Designing a nanobody against the endonuclease RusA

The target is RusA, a bacterial crossover junction endodeoxyribonuclease: MNYEIFLPFPPTVNHYYVKSRRGIYISKKGRQFREKVADSINEQLPGVVIGDDDRLKVSVTLHPMDKRKRDVDNYNKALLDAITHAGLWGDDSQVDQLFNYRGEIVKGGMCVVKIEPAEEIKSKFG

The starting nanobody is: QVQLVESGGGLVQPGRSLRLSCAASGYTFRRSYHAWYRQAPGKQRELVASIISESFIDYADSVKGRFTISRDNGKNTVYLQMNSLKPEDTAVYYCNVGIREYWGQGTQVTVSS

Predicted complex (target, then binder):
């Protein structure tokens, strides 16, 4: 299995969740992101469900909307949660390998997510 | 091999409309980032509109409310409906797939009295 999909630029984890006295909730921005991710996945991969036993290599290329400084790893929690919520895979714990790349600027921002079977990791001492 | 063929350009008066089409082949159409760019003489090629899905569309500020990008997955075609055209919209319009990866030949749009 090998998929490449184009998704909206994710919010940071701090913008995806709202911390309150009663717990942690998905923010309005987070719910909007989830909806757009689900719509995009449904259009790009209609009817595709990755099996619960598959171990995954996920590569995320972020294409920001502007030149502001951004840590490439600040978006993973929101992105993987939204993909899980969309039902493409069973649980983001299936992701064994996660790669983050900084791409060129794109108006409005977006990201490219590539999903592959996880690679075997060989021991240096074995 | 990826092929993109634009059509629908022409000479029109200000305030009129044109619809550009981009016939596409050689890739999985529904799984792609599609965009229209334009280039006026002496200027850099600039984004006009992009589409990933019906709920994920973006426009240059200068064309918002006047231009509409769409696509038909059954016909492998991307469209740009251009309403209320202005002389400033005069340019060669290019279909793009991928993030600035593949381009069509371009179609000339000229808005002039």
């Amino acid at each position: 299995m090998n998929y490449e999909i184009f998704l909206p630029f994710p919010p940071t984890v701090n913008h995806y969740y709202v911390k309150s006295r009663r717990g942690i909730y998905i923010s309005k921005k987070g719910r909007q992101f989830r909806e757009k991710v689900a719509d995009s996945i449904n259009e790009q991969l209609p009817g595709v469900v990755i099996g619960d036993d598959d171990r995954l290599k996920v590569s995320v290329t972020l294409h920001p909307m502007d030149k502001r400084k951004r840590d490439v790893d600040n978006y993973n929690k929101a992105l993987l949660d939204a993909i899980t919520h969309a039902g493409l895979w069973g649980d983001d714990s299936q992701v064994d390998q996660l790669f983050n790349y900084r791409g060129e600027i794109v108006k409005g921002g977006m990201c490219v997510v590539k999903i592959e079977p996880a690679e075997e990791i060989k021991s240096k001492f074995g | 091999q990826v092929q993109l063929v634009e059509s629908g350009g022409g000479l029109v008066q200000p305030g009129r409309s044109l619809r550009l089409s981009c016939a596409a082949s050689g890739y999985t159409f529904r799984r792609s980032y599609h965009a229209w760019y334009r280039q006026a003489p002496g200027k850099q090629r600039e984004l006009v509109a992009s589409i990933i899905s019906e709920s994920f569309i973006d426009y240059a500020d200068s064309v918002k409310g006047r231009f509409t990008i769409s696509r038909d997955n059954g016909k492998n075609t991307v469209y740009l409906q251009m309403n209320s055209l202005k002389p400033e919209d005069t340019a060669v319009y290019y279909c793009n797939v991928g993030i600035r990866e593949y381009w069509g030949q371009g179609t000339q749009v000229t808005v002039s009295s």

The site combines a helix of the target (Asp39, Ser40, Glu43, Gln44), a strand surface around Phe6 and Met110, and a loop running from Glu104 through Lys107. Residues are numbered sequentially along each chain, not by an antibody scheme. All structures and binding outcomes here come from prediction, not measurement. Each trial is compared with the working design, the best so far.

Trial 1. Ile99→Pro/Arg100→Lys, in CDR3, is predicted to be damaging. Ile99 lies against the target's His63, Glu104, Val106 and Met110, while Arg100 forms a salt bridge with target Glu104 and a hydrogen bond to the Ile105 backbone. The variant cannot be placed reliably. Proline may distort the loop, or lysine may lack arginine's hydrogen-bonding range.

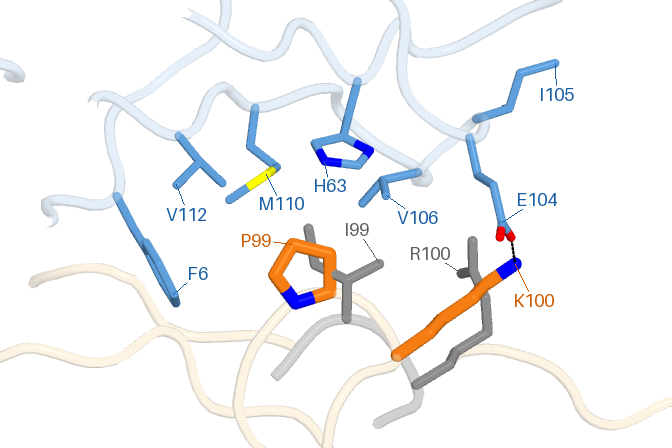
Ile99→Pro/Arg100→Lys near target His63, Glu104 and Met110, with old side chains gray, new ones orange and target residues blue. Only one of the repeated predictions is pictured each time, with dashes for its possible hydrogen bonds; the text follows the consensus of the predictions, so the two can differ.

Trial 2. With Tyr33→Val in CDR1, predicted affinity decreases sharply. The tyrosine rests on the target's Phe6 and Met110. Valine may be too short to cover this hydrophobic patch, though its position in the complex is uncertain.

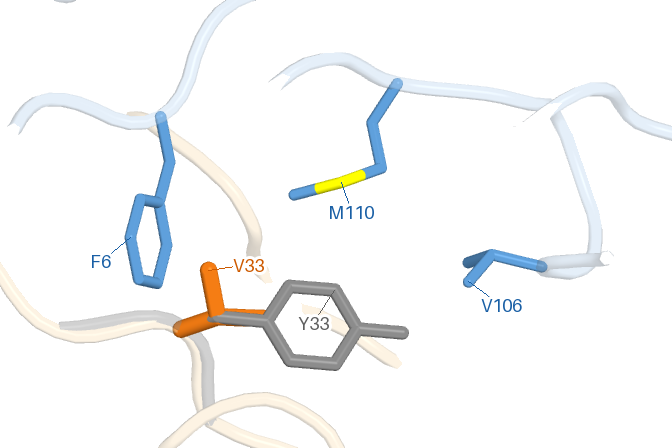
Tyr33→Val laid onto the earlier pose, beside target Phe6, Val106 and Met110.

Trial 3. Glu54→Ser/Asp58→Phe, in CDR2, comes out far ahead in the prediction. Ser54 keeps the backbone hydrogen bond to target Glu43 and adds another, while removing a negative charge beside that acid. Phe58 touches target Lys107, as aspartate did, and extends to Gly108. Either substitution could be responsible, and both enter the working design.

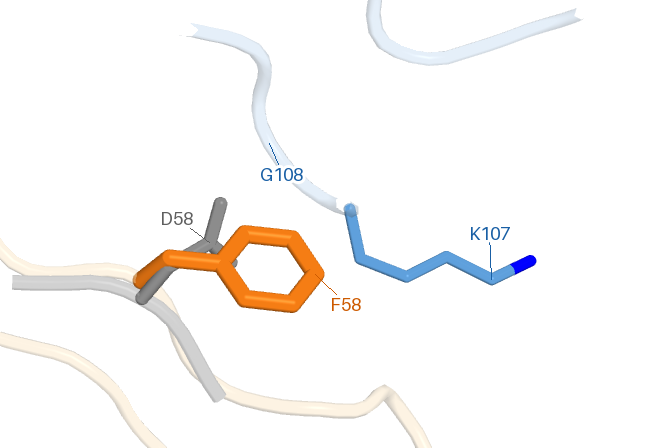
Asp58→Phe beside target Lys107 and Gly108.

Trial 4. Ser53→Leu/Ile99→Tyr, spanning CDR2 and CDR3, is predicted to diminish binding greatly. Leucine cannot reproduce Ser53's hydrogen bond to target Ser40, and tyrosine may crowd Ile99's place between target His63 and Met110. No dependable structure is available to check either idea.

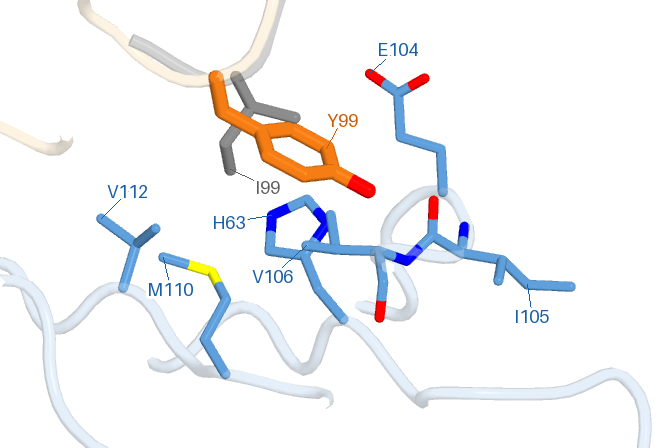
Ile99→Tyr laid onto the earlier pose, near target His63, Glu104, Val106 and Met110.

Trial 5. Arg31→Leu/Phe58→Asn, in CDR1 and CDR2, is much less likely to bind, by the model. Leu31 still touches target Gln44 but loses arginine's hydrogen bond to that backbone and its contact with Leu45. Asn58 only grazes target Lys107 and Gly108. The binder's Ser53 also loses its hydrogen bond, suggesting a broader loosening.

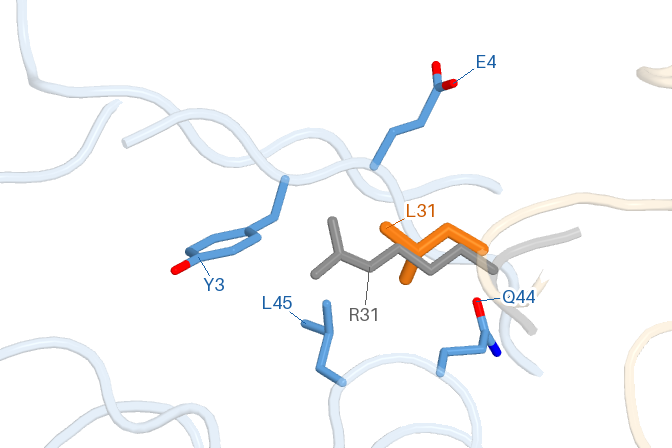
Arg31→Leu near target Gln44 and Leu45.

Trial 6. The CDR1 pair Arg31→Lys/Tyr33→Ala comes out far behind in the prediction. Lysine preserves the charge near target Gln44, but alanine removes the ring covering target Phe6 and Met110. That loss is a plausible cause, although the pair yields no trustworthy complex.

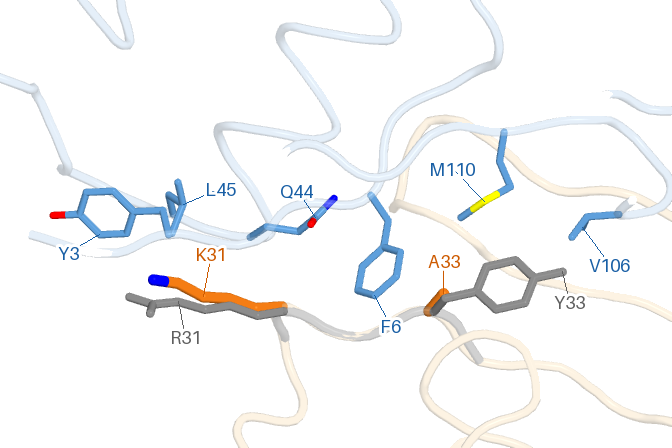
Arg31→Lys/Tyr33→Ala laid onto the earlier pose, near target Phe6, Gln44 and Met110.

Trial 7. For Tyr33→Leu/Ile52→Leu, predicted affinity decreases steeply. The original residues, from CDR1 and CDR2, share the target's Phe6 and Met110. Both replacements are hydrophobic, hinting that shape matters too, but how they would sit is unresolved.

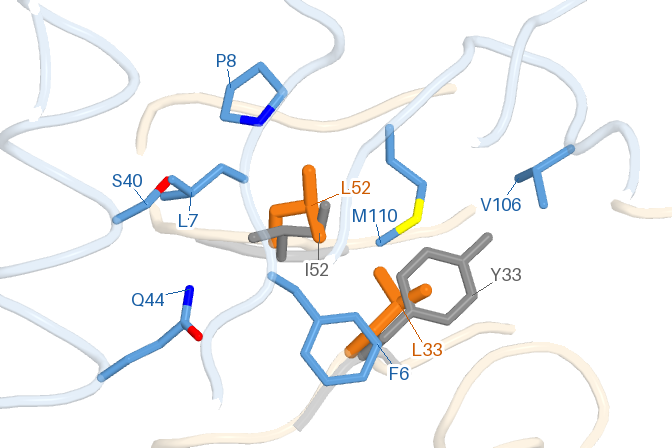
Tyr33→Leu/Ile52→Leu around target Phe6, Leu7 and Met110.

Trial 8. Ile52→Tyr/Phe56→Tyr, in CDR2, is predicted to be highly damaging. Tyr52 adds target Leu7 and Pro8 to isoleucine's contacts, while residue 56 stays on Pro8 and trades Met110 for Lys36. The binder's Ser53 and Ser55 lose their hydrogen bonds to target Ser40 and Asp39, so the added bulk may push CDR2 off the helix.

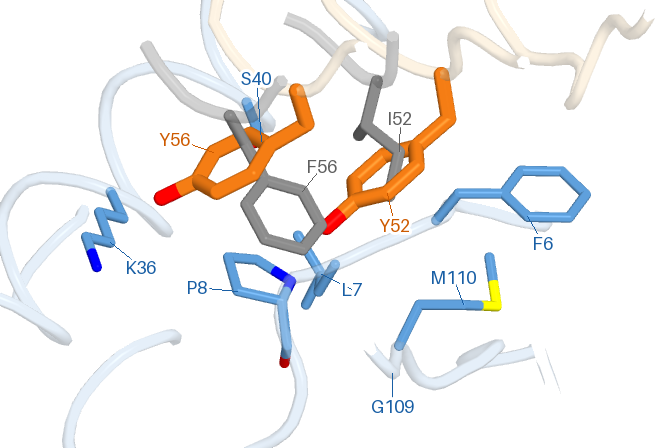
Ile52→Tyr/Phe56→Tyr near target Phe6, Pro8, Lys36 and Met110.

Trial 9. Ser53→Met is predicted to diminish binding severely. Methionine leaves target Ser40 for Glu43 and Gln44. CDR1 shifts too: Arg31 gains a hydrogen bond to the target's Glu4 backbone, but the loop loses contacts with target Leu45, Pro46 and Met110. This lone substitution suggests there is little room at 53.

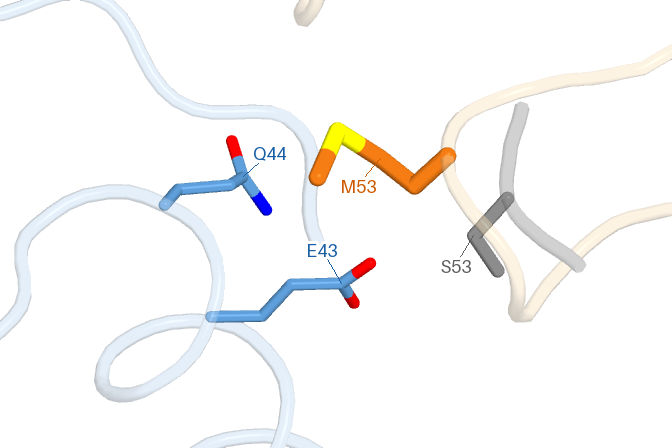
Ser53→Met beside target Glu43 and Gln44, with the old binder laid onto the new pose.

Trial 10. Tyr33→Leu/Arg100→Leu makes the nanobody far less likely to bind, by the model. It removes both the ring over target Phe6 and the CDR3 side chain that pairs with target Glu104. Leucine cannot form that salt bridge, but with the complex poorly defined, the blame cannot be divided.

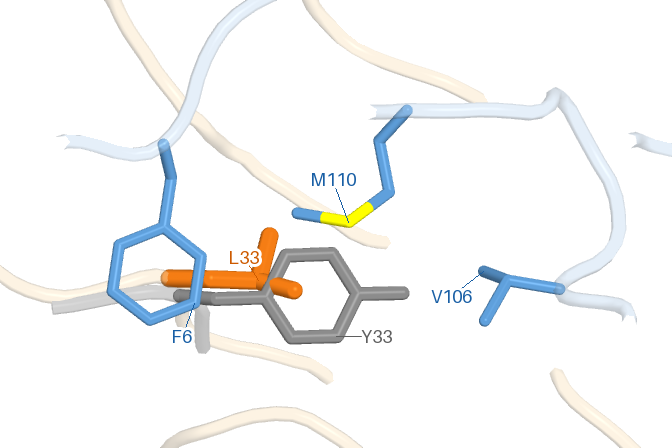
Tyr33→Leu near target Phe6, Val106 and Met110.

Trial 11. Ser53→Leu/Phe58→Trp comes out behind in the prediction. Like methionine, Leu53 moves from target Ser40 to Glu43 and Gln44, and CDR1 again loses contacts, here with target Gln44 and Pro46. Trp58 keeps target Lys107 but not Gly108. The repeated shift fits the idea of crowding at 53.

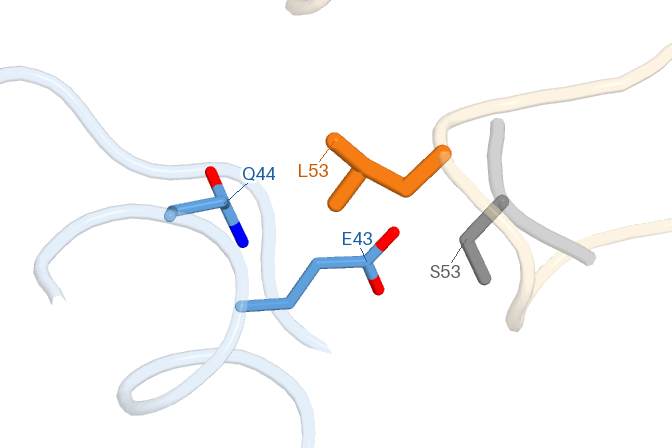
Ser53→Leu beside target Glu43 and Gln44, with the old binder laid onto the new pose.

Trial 12. With Ile52→Leu/Phe58→Leu, predicted affinity decreases. Leu52 adds target Leu7 and Pro8, but Leu58 retains only target Gly108, and the binder's Ser53 loses its hydrogen bond to target Ser40. The wider reach at 52 apparently does not compensate.

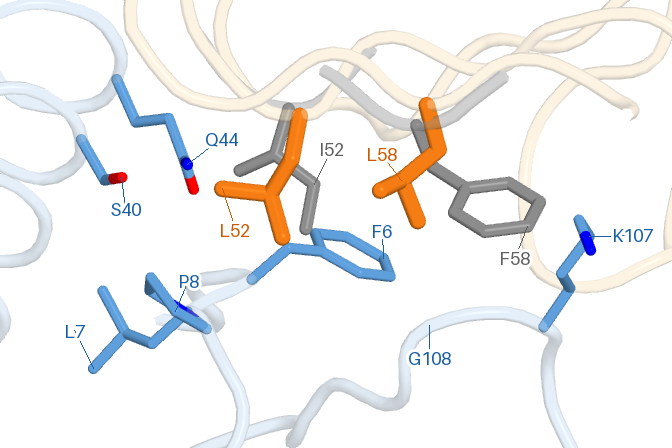
Ile52→Leu/Phe58→Leu near target Phe6, Pro8, Lys107 and Gly108.

Trial 13. Tyr33→Val, now in the design carrying Ser54 and Phe58, is predicted to be very damaging. This time the contacts can be read: valine touches target Phe6 but no longer Met110. A short, branched side chain seems to fill this space poorly.

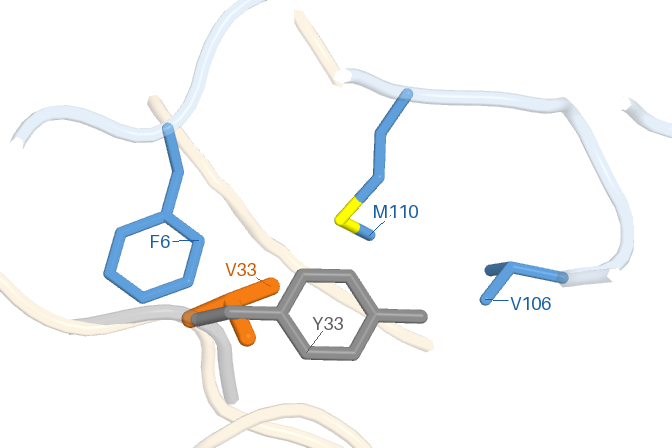
Tyr33→Val beside target Phe6, Val106 and Met110.

Trial 14. Tyr33→His/Phe58→Met comes out well behind in the prediction. Histidine offers a smaller, more polar ring to target Phe6 and Met110, and methionine replaces the flat surface against target Lys107 and Gly108. Either could hurt, and the binding geometry remains uncertain.

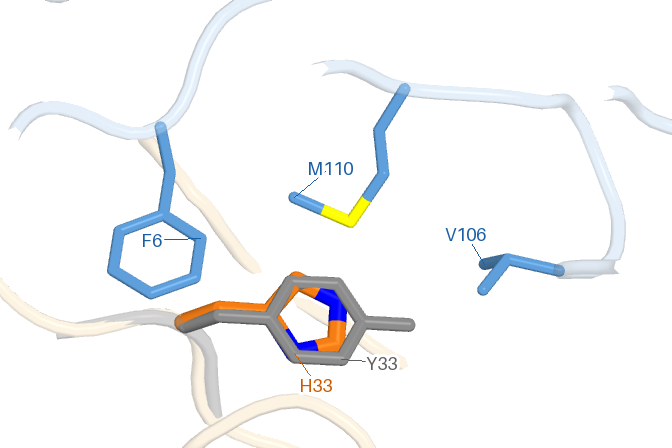
Tyr33→His near target Phe6, Val106 and Met110.

Trial 15. Ser32→Lys/Tyr33→Met, in CDR1, is predicted to boost binding. Whereas serine only brushes target Phe6, Lys32 lies against it and forms a salt bridge with target Glu4. Met33 keeps Phe6 but loses Met110, and the binder's Ile99 now reaches Phe6 too, while Arg31 lets go of target Gln44. The salt bridge may outweigh these losses, though neither substitution is tested alone. Both are carried forward.

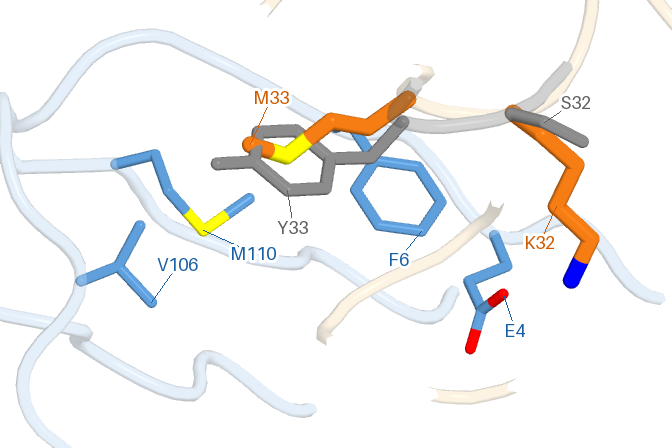
Ser32→Lys/Tyr33→Met near target Glu4, Phe6 and Met110.

Trial 16. Arg31→Ser/Ser54→Arg is less likely to bind, by the model. Ser31 gives up arginine's contact with target Leu45. Arg54 loses serine's hydrogen bonding to target Glu43 and hardly meets it, despite the opposite charge. A complementary charge presumably helps only when the geometry lets it pair.

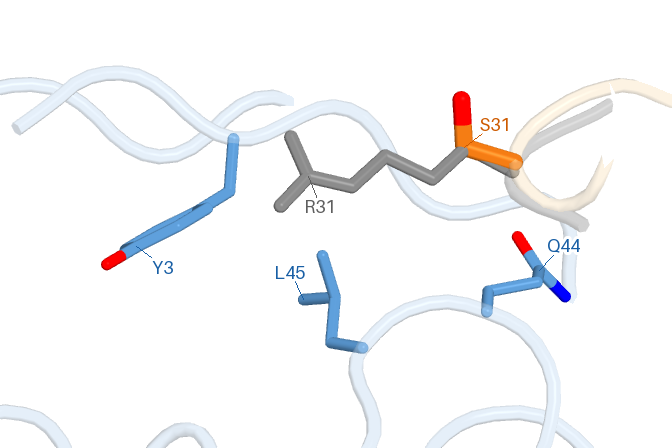
Arg31→Ser near target Tyr3, Gln44 and Leu45.

Trial 17. Phe56→Ser, in CDR2, is predicted to be advantageous. The ring lies against target Leu7, Pro8 and Met110, whereas serine merely skims Pro8, Lys36 and Ser40. The binder's Met33 now reaches target Met110, and Ile52 shifts from Met110 to Leu7. Removing the ring may let these neighbors settle better. Ser56 joins the working design.

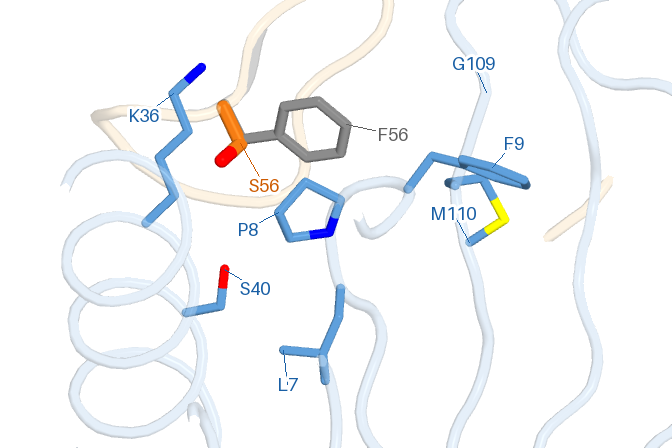
Phe56→Ser near target Leu7, Pro8, Lys36 and Met110.

Trial 18. With Arg31→Pro/Ser56→Asn, predicted affinity decreases substantially. Pro31 loses target Leu45, and the binder's Arg30 comes away from target Gln44, while Asn56 gains contact with target Pro8. Proline may bend CDR1 unfavorably, but asparagine could also contribute.

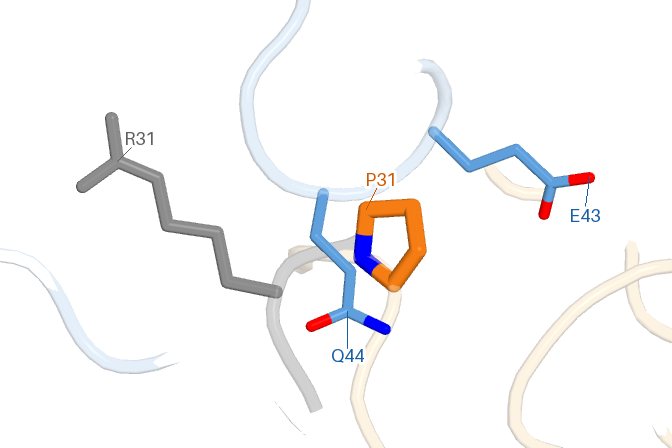
Arg31→Pro near target Glu43 and Gln44, with the old binder laid onto the new pose.

The best design overall comes from trial 17 and carries Ser32→Lys/Tyr33→Met/Glu54→Ser/Phe56→Ser/Asp58→Phe. Its interface is confidently modelled, and it comes out far ahead of the start in the prediction: QVQLVESGGGLVQPGRSLRLSCAASGYTFRRKMHAWYRQAPGKQRELVASIISSSSIFYADSVKGRFTISRDNGKNTVYLQMNSLKPEDTAVYYCNVGIREYWGQGTQVTVSS

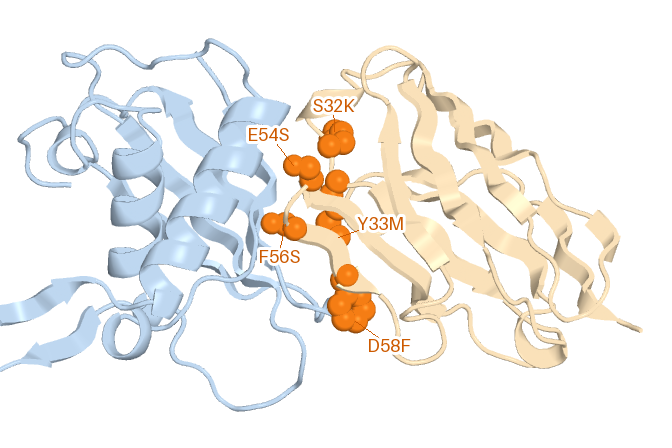
The final complex, with the target pale blue, the binder pale orange and side chains that differ from the start as orange spheres.

What does this target want? The predictions favor hydrophobic cover over its Phe6 and Met110 region, supplied by the binder's Met33, Ile52 and Ile99. Position 33 does well with tyrosine, or with methionine alongside Lys32. On either side, the favored design pairs positive charges with target acids: Lys32 with Glu4, and Arg100 with Glu104.

Along the target's helix, the predictions favor small polar side chains, with binder serines at 53, 54 and 55 meeting Ser40, Glu43 and Asp39, and another at 56 leaving room. At the edges, the binder's Phe58 covers target Lys107 and Gly108, and Arg31 rests on target Leu45.

The clearest things to avoid, by the model, are valine at 33 and a large side chain at 53. Replacing Arg31, Ile52, Phe58, Ile99 or Arg100 also fares poorly, though only paired substitutions test those residues.